# Tuning a minibinder against a Streptomyces SRPBCC protein

The starting design was an 88-residue minibinder whose third strand paired with a strand of the target, an SRPBCC domain-containing protein from Streptomyces. The binder's second helix lay against the same target strand, while its first two strands reached a target helix and loop. All structures and outcomes here were computed, not measured, and real binding may differ.

Target sequence: MAREFEVRRDQDLPATPEQVWDAVATGAGNLGWLYPMEVEPRVGGKATRGDSTVVAWEPPHHFAVRATQDGGFSNTLTYRIESADGGASHLRMGIHWVHTGVVDDTWNWETKTDAAEKHVDFYQHSLAGYLSHFAGRPAVYVKAGRDECTDDPADFAALRR

Starting binder: GGPENYEEMLPGYPPVEESARAAMRARFGDVPHSVRVMIFRYRDPEGRLRVYVEVIIEAYAEDNPPEPADLEAIALAAIDEVFARLRQ

Each variant was made by mutating the best binder so far, called the reference.

## 1. Positions 55 and 79

The first variant had threonine in place of Val55 and leucine in place of Ile79. Val55 had paired its backbone with target Ala144, and Ile79, on the second helix, had covered target Ala144 through Arg146.

Predicted affinity was essentially unchanged, and neither mutation was kept. Both new residues preserved those contacts, probably because strand pairing relies on backbone atoms and leucine resembles isoleucine.

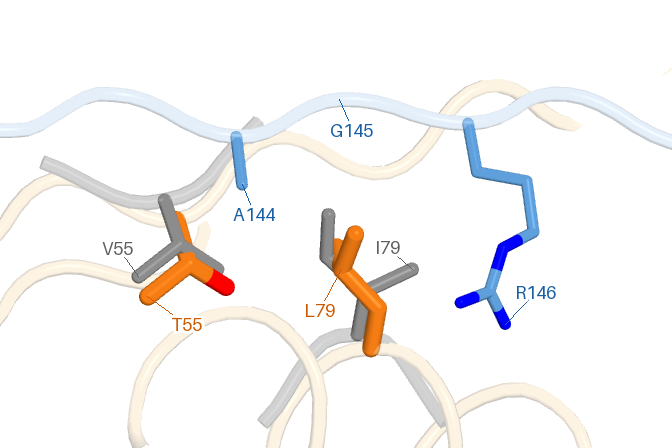
Threonine in place of Val55 and leucine in place of Ile79 beside target Ala144, Gly145 and Arg146, with old side chains gray, new ones orange and target residues blue. These views use one predicted model apiece and draw its polar contacts as dashes; the text goes by what most predictions agree on, which may be fewer bonds.

## 2. Positions 4 and 38

Next came leucine in place of Glu4 and arginine in place of Met38. Loop residue Glu4 had only grazed the target helix, while Met38, on the second strand, had rested against target Phe122.

Computed binding went up, making this the reference. Arg38 kept that contact and hydrogen-bonded to target His119, and binder Arg36 gained a bond to the target's Trp33 backbone. Leu4 remained peripheral. Arginine's long stem and polar tip offered the likelier explanation, although neither mutation was tested alone.

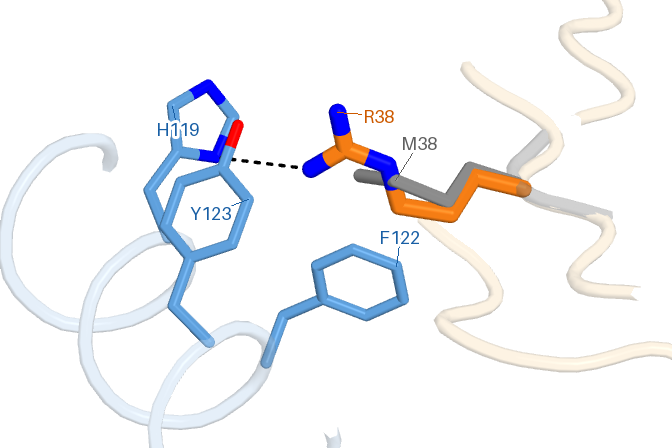
Arginine in place of Met38, with target His119, Phe122 and Tyr123.

## 3. Position 32

This variant put valine in place of Pro32, a binder loop residue lying against target Phe134.

Predicted affinity was far lower, so proline stayed. Valine still touched Phe134, but contacts elsewhere disappeared, including that of binder Tyr60 with target Tyr130. Proline's ring restricts the backbone and may have held this region in shape.

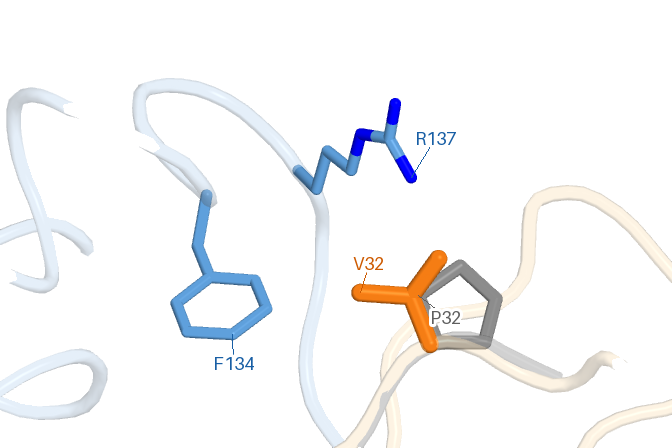
Valine in place of Pro32, near target Phe134 and Arg137.

## 4. Positions 58 and 60

Around the end of the third strand, the binder received phenylalanine in place of Glu58 and leucine in place of Tyr60. Glu58 had touched target Gly32 and Tyr141. Tyr60 had hydrogen-bonded to the Gly32 backbone and nestled among target Tyr130, Phe134, Arg137 and Ala139.

The pair was disfavored by the calculation and dropped. Phe58 spread across target Leu31 through Leu34, but Leu60 retained only Phe134 and Arg137. Losing tyrosine's ring and hydroxyl may have outweighed the added packing.

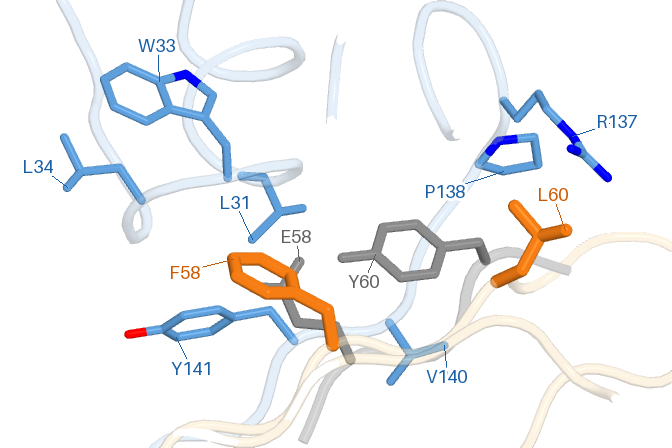
Phenylalanine in place of Glu58 and leucine in place of Tyr60, with target Leu31, Trp33, Leu34, Arg137 and Tyr141.

## 5. Position 36

Leucine went in place of Arg36 on the second strand. The arginine had leaned on target Phe122 and hydrogen-bonded to target Ser126 and the Trp33 backbone.

The mutation was predicted to destabilize the complex and was set aside. Leucine kept the Phe122 contact but could not supply those hydrogen bonds, suggesting that packing alone was insufficient here.

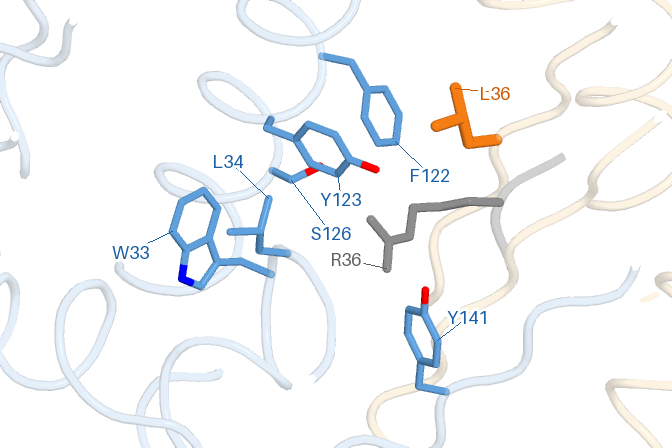
Leucine in place of Arg36, with target Trp33, Phe122 and Ser126.

## 6. Positions 4 and 40

This variant combined isoleucine in place of Leu4 with leucine in place of Phe40. Leu4 had skimmed target Thr111, Lys112 and Ala115, and Phe40, on the second strand, had brushed target His119 and Phe156.

Computed binding went down, and the reference stood. Ile4 grazed only Lys112 and Leu40 only Phe156, while binder Arg38 came away from target Phe122. Such faint contacts at the mutated sites did not clearly explain the result.

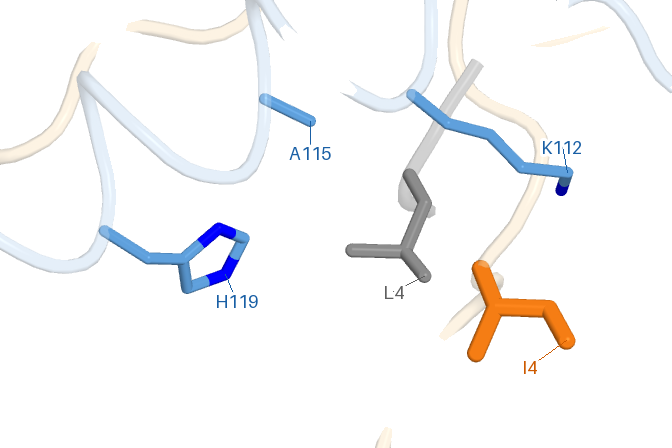
Isoleucine in place of Leu4, near target Lys112, Ala115 and His119.

## 7. Position 60

Leucine in place of Tyr60 was now tried alone, replacing the loop residue that bridged target Gly32 and the patch around target Phe134.

The variant was expected to be a weaker binder and was discarded. Leucine again lost the Gly32 hydrogen bond and the contacts with target Tyr130 and Ala139. A new backbone bond between binder Ala61 and target Pro138 apparently could not compensate. This mutation could therefore have accounted for the decline in variant 4.

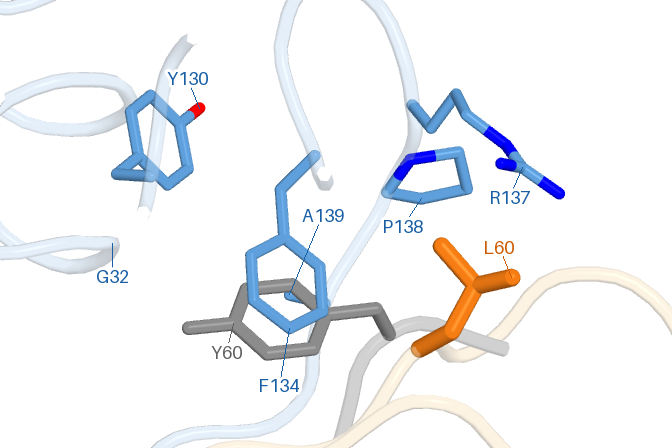
Leucine in place of Tyr60, with target Gly32, Tyr130, Phe134 and Ala139.

## 8. Position 32

The binder loop that touched target Phe134 next received leucine in place of Pro32.

Computed binding fell steeply, and proline was retained. Leucine reached both Phe134 and target Arg137, yet binder Tyr60 again parted from target Tyr130. Together with the valine result, this suggested that proline's backbone geometry mattered more than hydrophobic bulk.

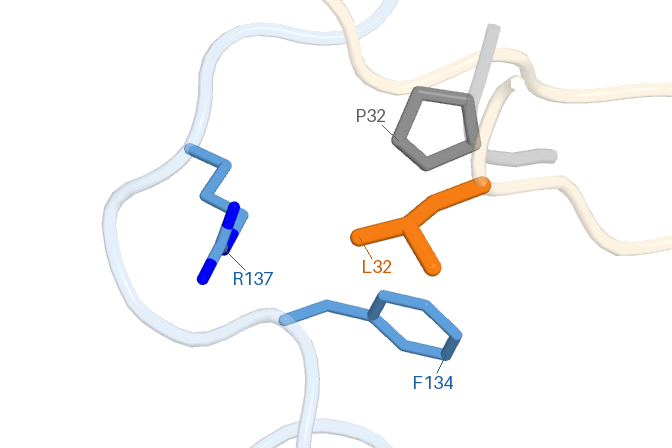
Leucine in place of Pro32, beside target Phe134 and Arg137.

## 9. Position 76

On the second helix, aspartate went in place of Leu76, which had made only glancing contact with target Ala144.

Predicted affinity was higher, and the variant became the reference. Asp76 lightly touched Ala144 and target Arg146. A negative charge near that arginine may have helped, but no salt bridge appeared, so the reason remained uncertain.

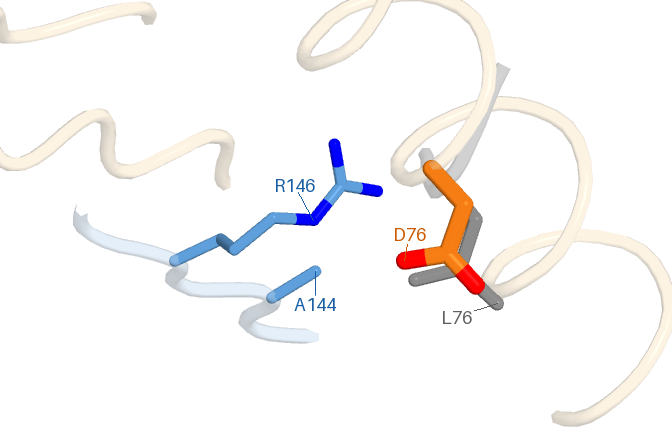
Aspartate in place of Leu76, near target Ala144 and Arg146.

## 10. Positions 38 and 51

Alanine in place of Arg38 was paired with isoleucine in place of Val51. Arg38 had engaged target His119 and Phe122. Val51, on the third strand, had paired with the backbone of target Glu148 and touched target Thr150.

The combination was strongly disfavored by the calculation and went no further. Ile51 kept its contacts and added target Phe156, whereas Ala38 had no lasting hold on the target. Shortening the arginine was the likelier cause, though the mutations were not separated.

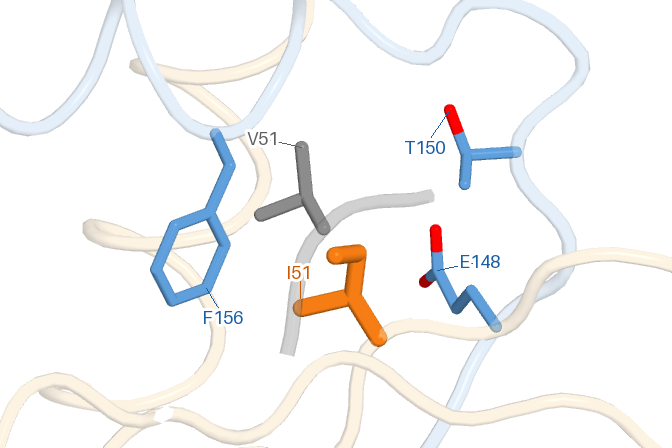
Isoleucine in place of Val51, with target Glu148, Thr150 and Phe156.

## 11. Position 10

The first strand received glutamate in place of Leu10, which had lain against target Phe156, Leu159 and Arg160.

This was predicted to stabilize the complex and was carried forward. Glu10 touched only Leu159, while Phe156 left binder Glu8 and Ile39 and met binder Val51 and Phe83. The benefit may have come from this repacking of the target loop, since glutamate formed no salt bridge.

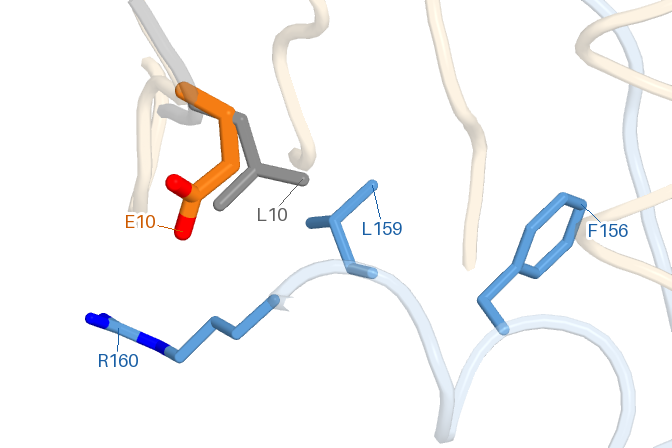
Glutamate in place of Leu10, with target Phe156, Leu159 and Arg160.

## 12. Positions 9 and 58

This variant carried tyrosine in place of Met9 and histidine in place of Glu58. Met9, on the first strand, had contacted target Lys118, and Glu58 had contacted target Gly32 and Tyr141.

The calculation favored the pair, which became the reference. Tyr9 stayed against Lys118. His58 kept glutamate's partners, added target Trp33 and hydrogen-bonded to the backbone of target Leu31. Binder Tyr6 also switched its hydrogen bond from target Ala115 to Asp114. A ring that both packs and hydrogen-bonds plausibly suited position 58, but neither mutation could be credited alone.

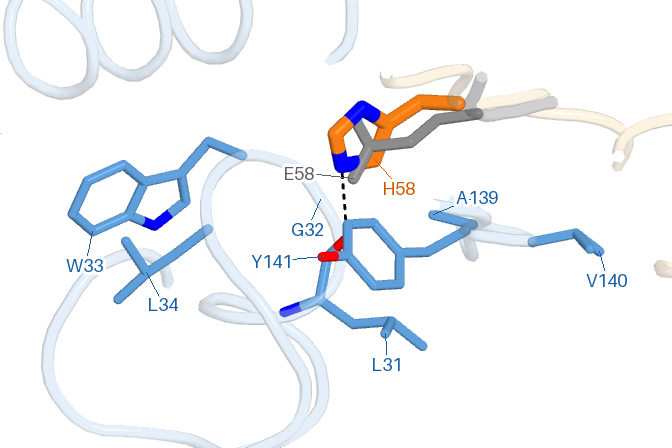
Histidine in place of Glu58, with target Leu31, Gly32, Trp33 and Tyr141.

## 13. Position 6

Aspartate was tried in place of Tyr6, a loop residue that had hydrogen-bonded to target Asp114 and rested on target Ala115.

Predicted affinity was lower, so tyrosine remained. Asp6 bonded to target Asn108 instead, and binder Glu8 and Glu10 lost touch with target Leu159. A short acidic side chain was probably a poor neighbor for Asp114 and could not replace the ring's packing.

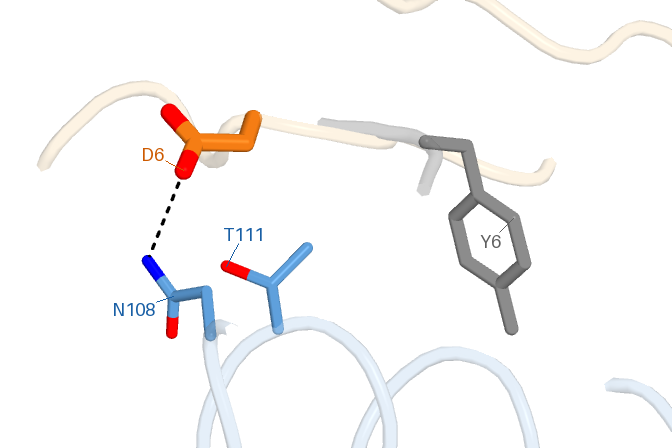
Aspartate in place of Tyr6 near target Asn108 and Thr111, with the old binder laid onto the new pose.

## 14. Positions 36 and 79

Aspartate in place of Arg36 accompanied tryptophan in place of Ile79. Arg36 had touched target Phe122 and His125, hydrogen-bonding to the Phe122 backbone and target Ser126. Ile79 had covered target Ala144 through Arg146.

Computed binding went down, and both mutations were dropped. Asp36 kept only its packing against Phe122. Trp79 bonded to the Arg146 backbone and reached target Glu148 but left Ala144 and Gly145. Losing arginine's hydrogen bonds could explain the result, as in variant 5, though tryptophan's bulk may have contributed.

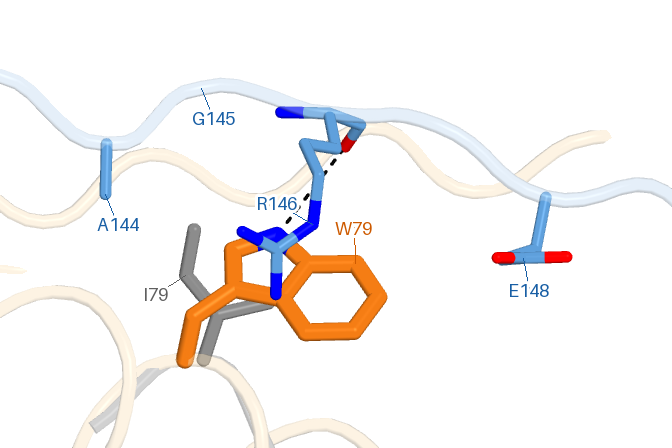
Tryptophan in place of Ile79, with target Ala144, Gly145, Arg146 and Glu148.

## 15. Positions 71 and 83

The second helix received histidine in place of Leu71 and aspartate in place of Phe83. Leu71 had covered target Val140 and Val142, and Phe83 had sat against target Arg146, Glu148 and Phe156.

The result was expected to be a much weaker binder, leaving the reference unchanged. His71 kept only Val142, while Asp83 lost the ring's contacts and put its negative charge near Glu148. Lost hydrophobic packing and charge repulsion were both plausible causes.

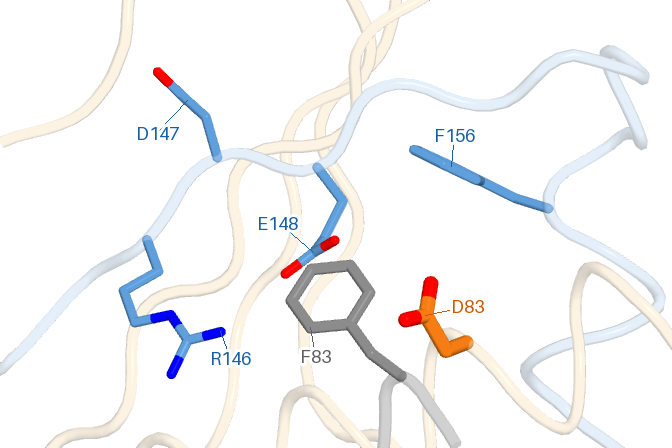
Aspartate in place of Phe83, with target Arg146, Asp147, Glu148 and Phe156.

## The final design

Variant 12 was the best overall, with a confidently modelled interface and far higher predicted affinity than the start. It carried leucine in place of Glu4, tyrosine in place of Met9, glutamate in place of Leu10, arginine in place of Met38, histidine in place of Glu58 and aspartate in place of Leu76.

Final binder: GGPLNYEEYEPGYPPVEESARAAMRARFGDVPHSVRVRIFRYRDPEGRLRVYVEVIIHAYAEDNPPEPADLEAIADAAIDEVFARLRQ

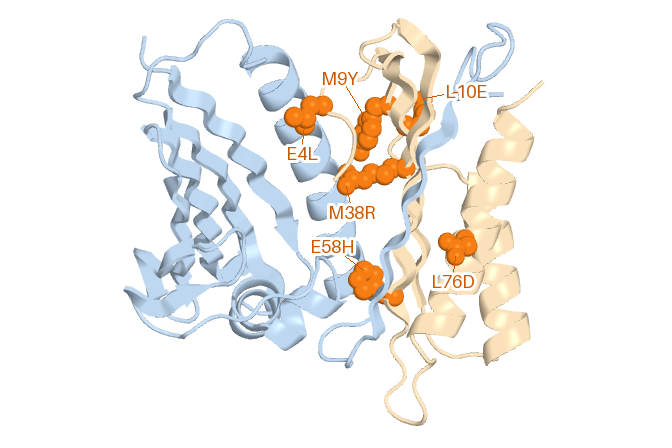
The final complex, with the target pale blue, the binder pale orange and side chains that differ from the start as orange spheres.

## What the predictions favored

The favored design paired its third strand with target Val140 through Thr150 and covered that stretch with hydrophobic side chains at binder positions 71, 79 and 83. Facing target His119, Phe122 and Ser126, the predictions preferred long hydrogen-bond donors, the binder's Arg36 and Arg38. In the binder's loops they preferred proline at 32 and tyrosines, able both to pack and to hydrogen-bond, at 6 and 60. Acidic residues were favored over leucine at binder positions 10 and 76, while His58 was supported only together with Tyr9.

The binder changes to avoid, by these predictions, were replacing Pro32 with an aliphatic residue, shortening the arginines at 36 and 38, removing the rings at 6 and 60, and probably swapping the helix's hydrophobic contacts for polar ones, especially an acid beside target Glu148.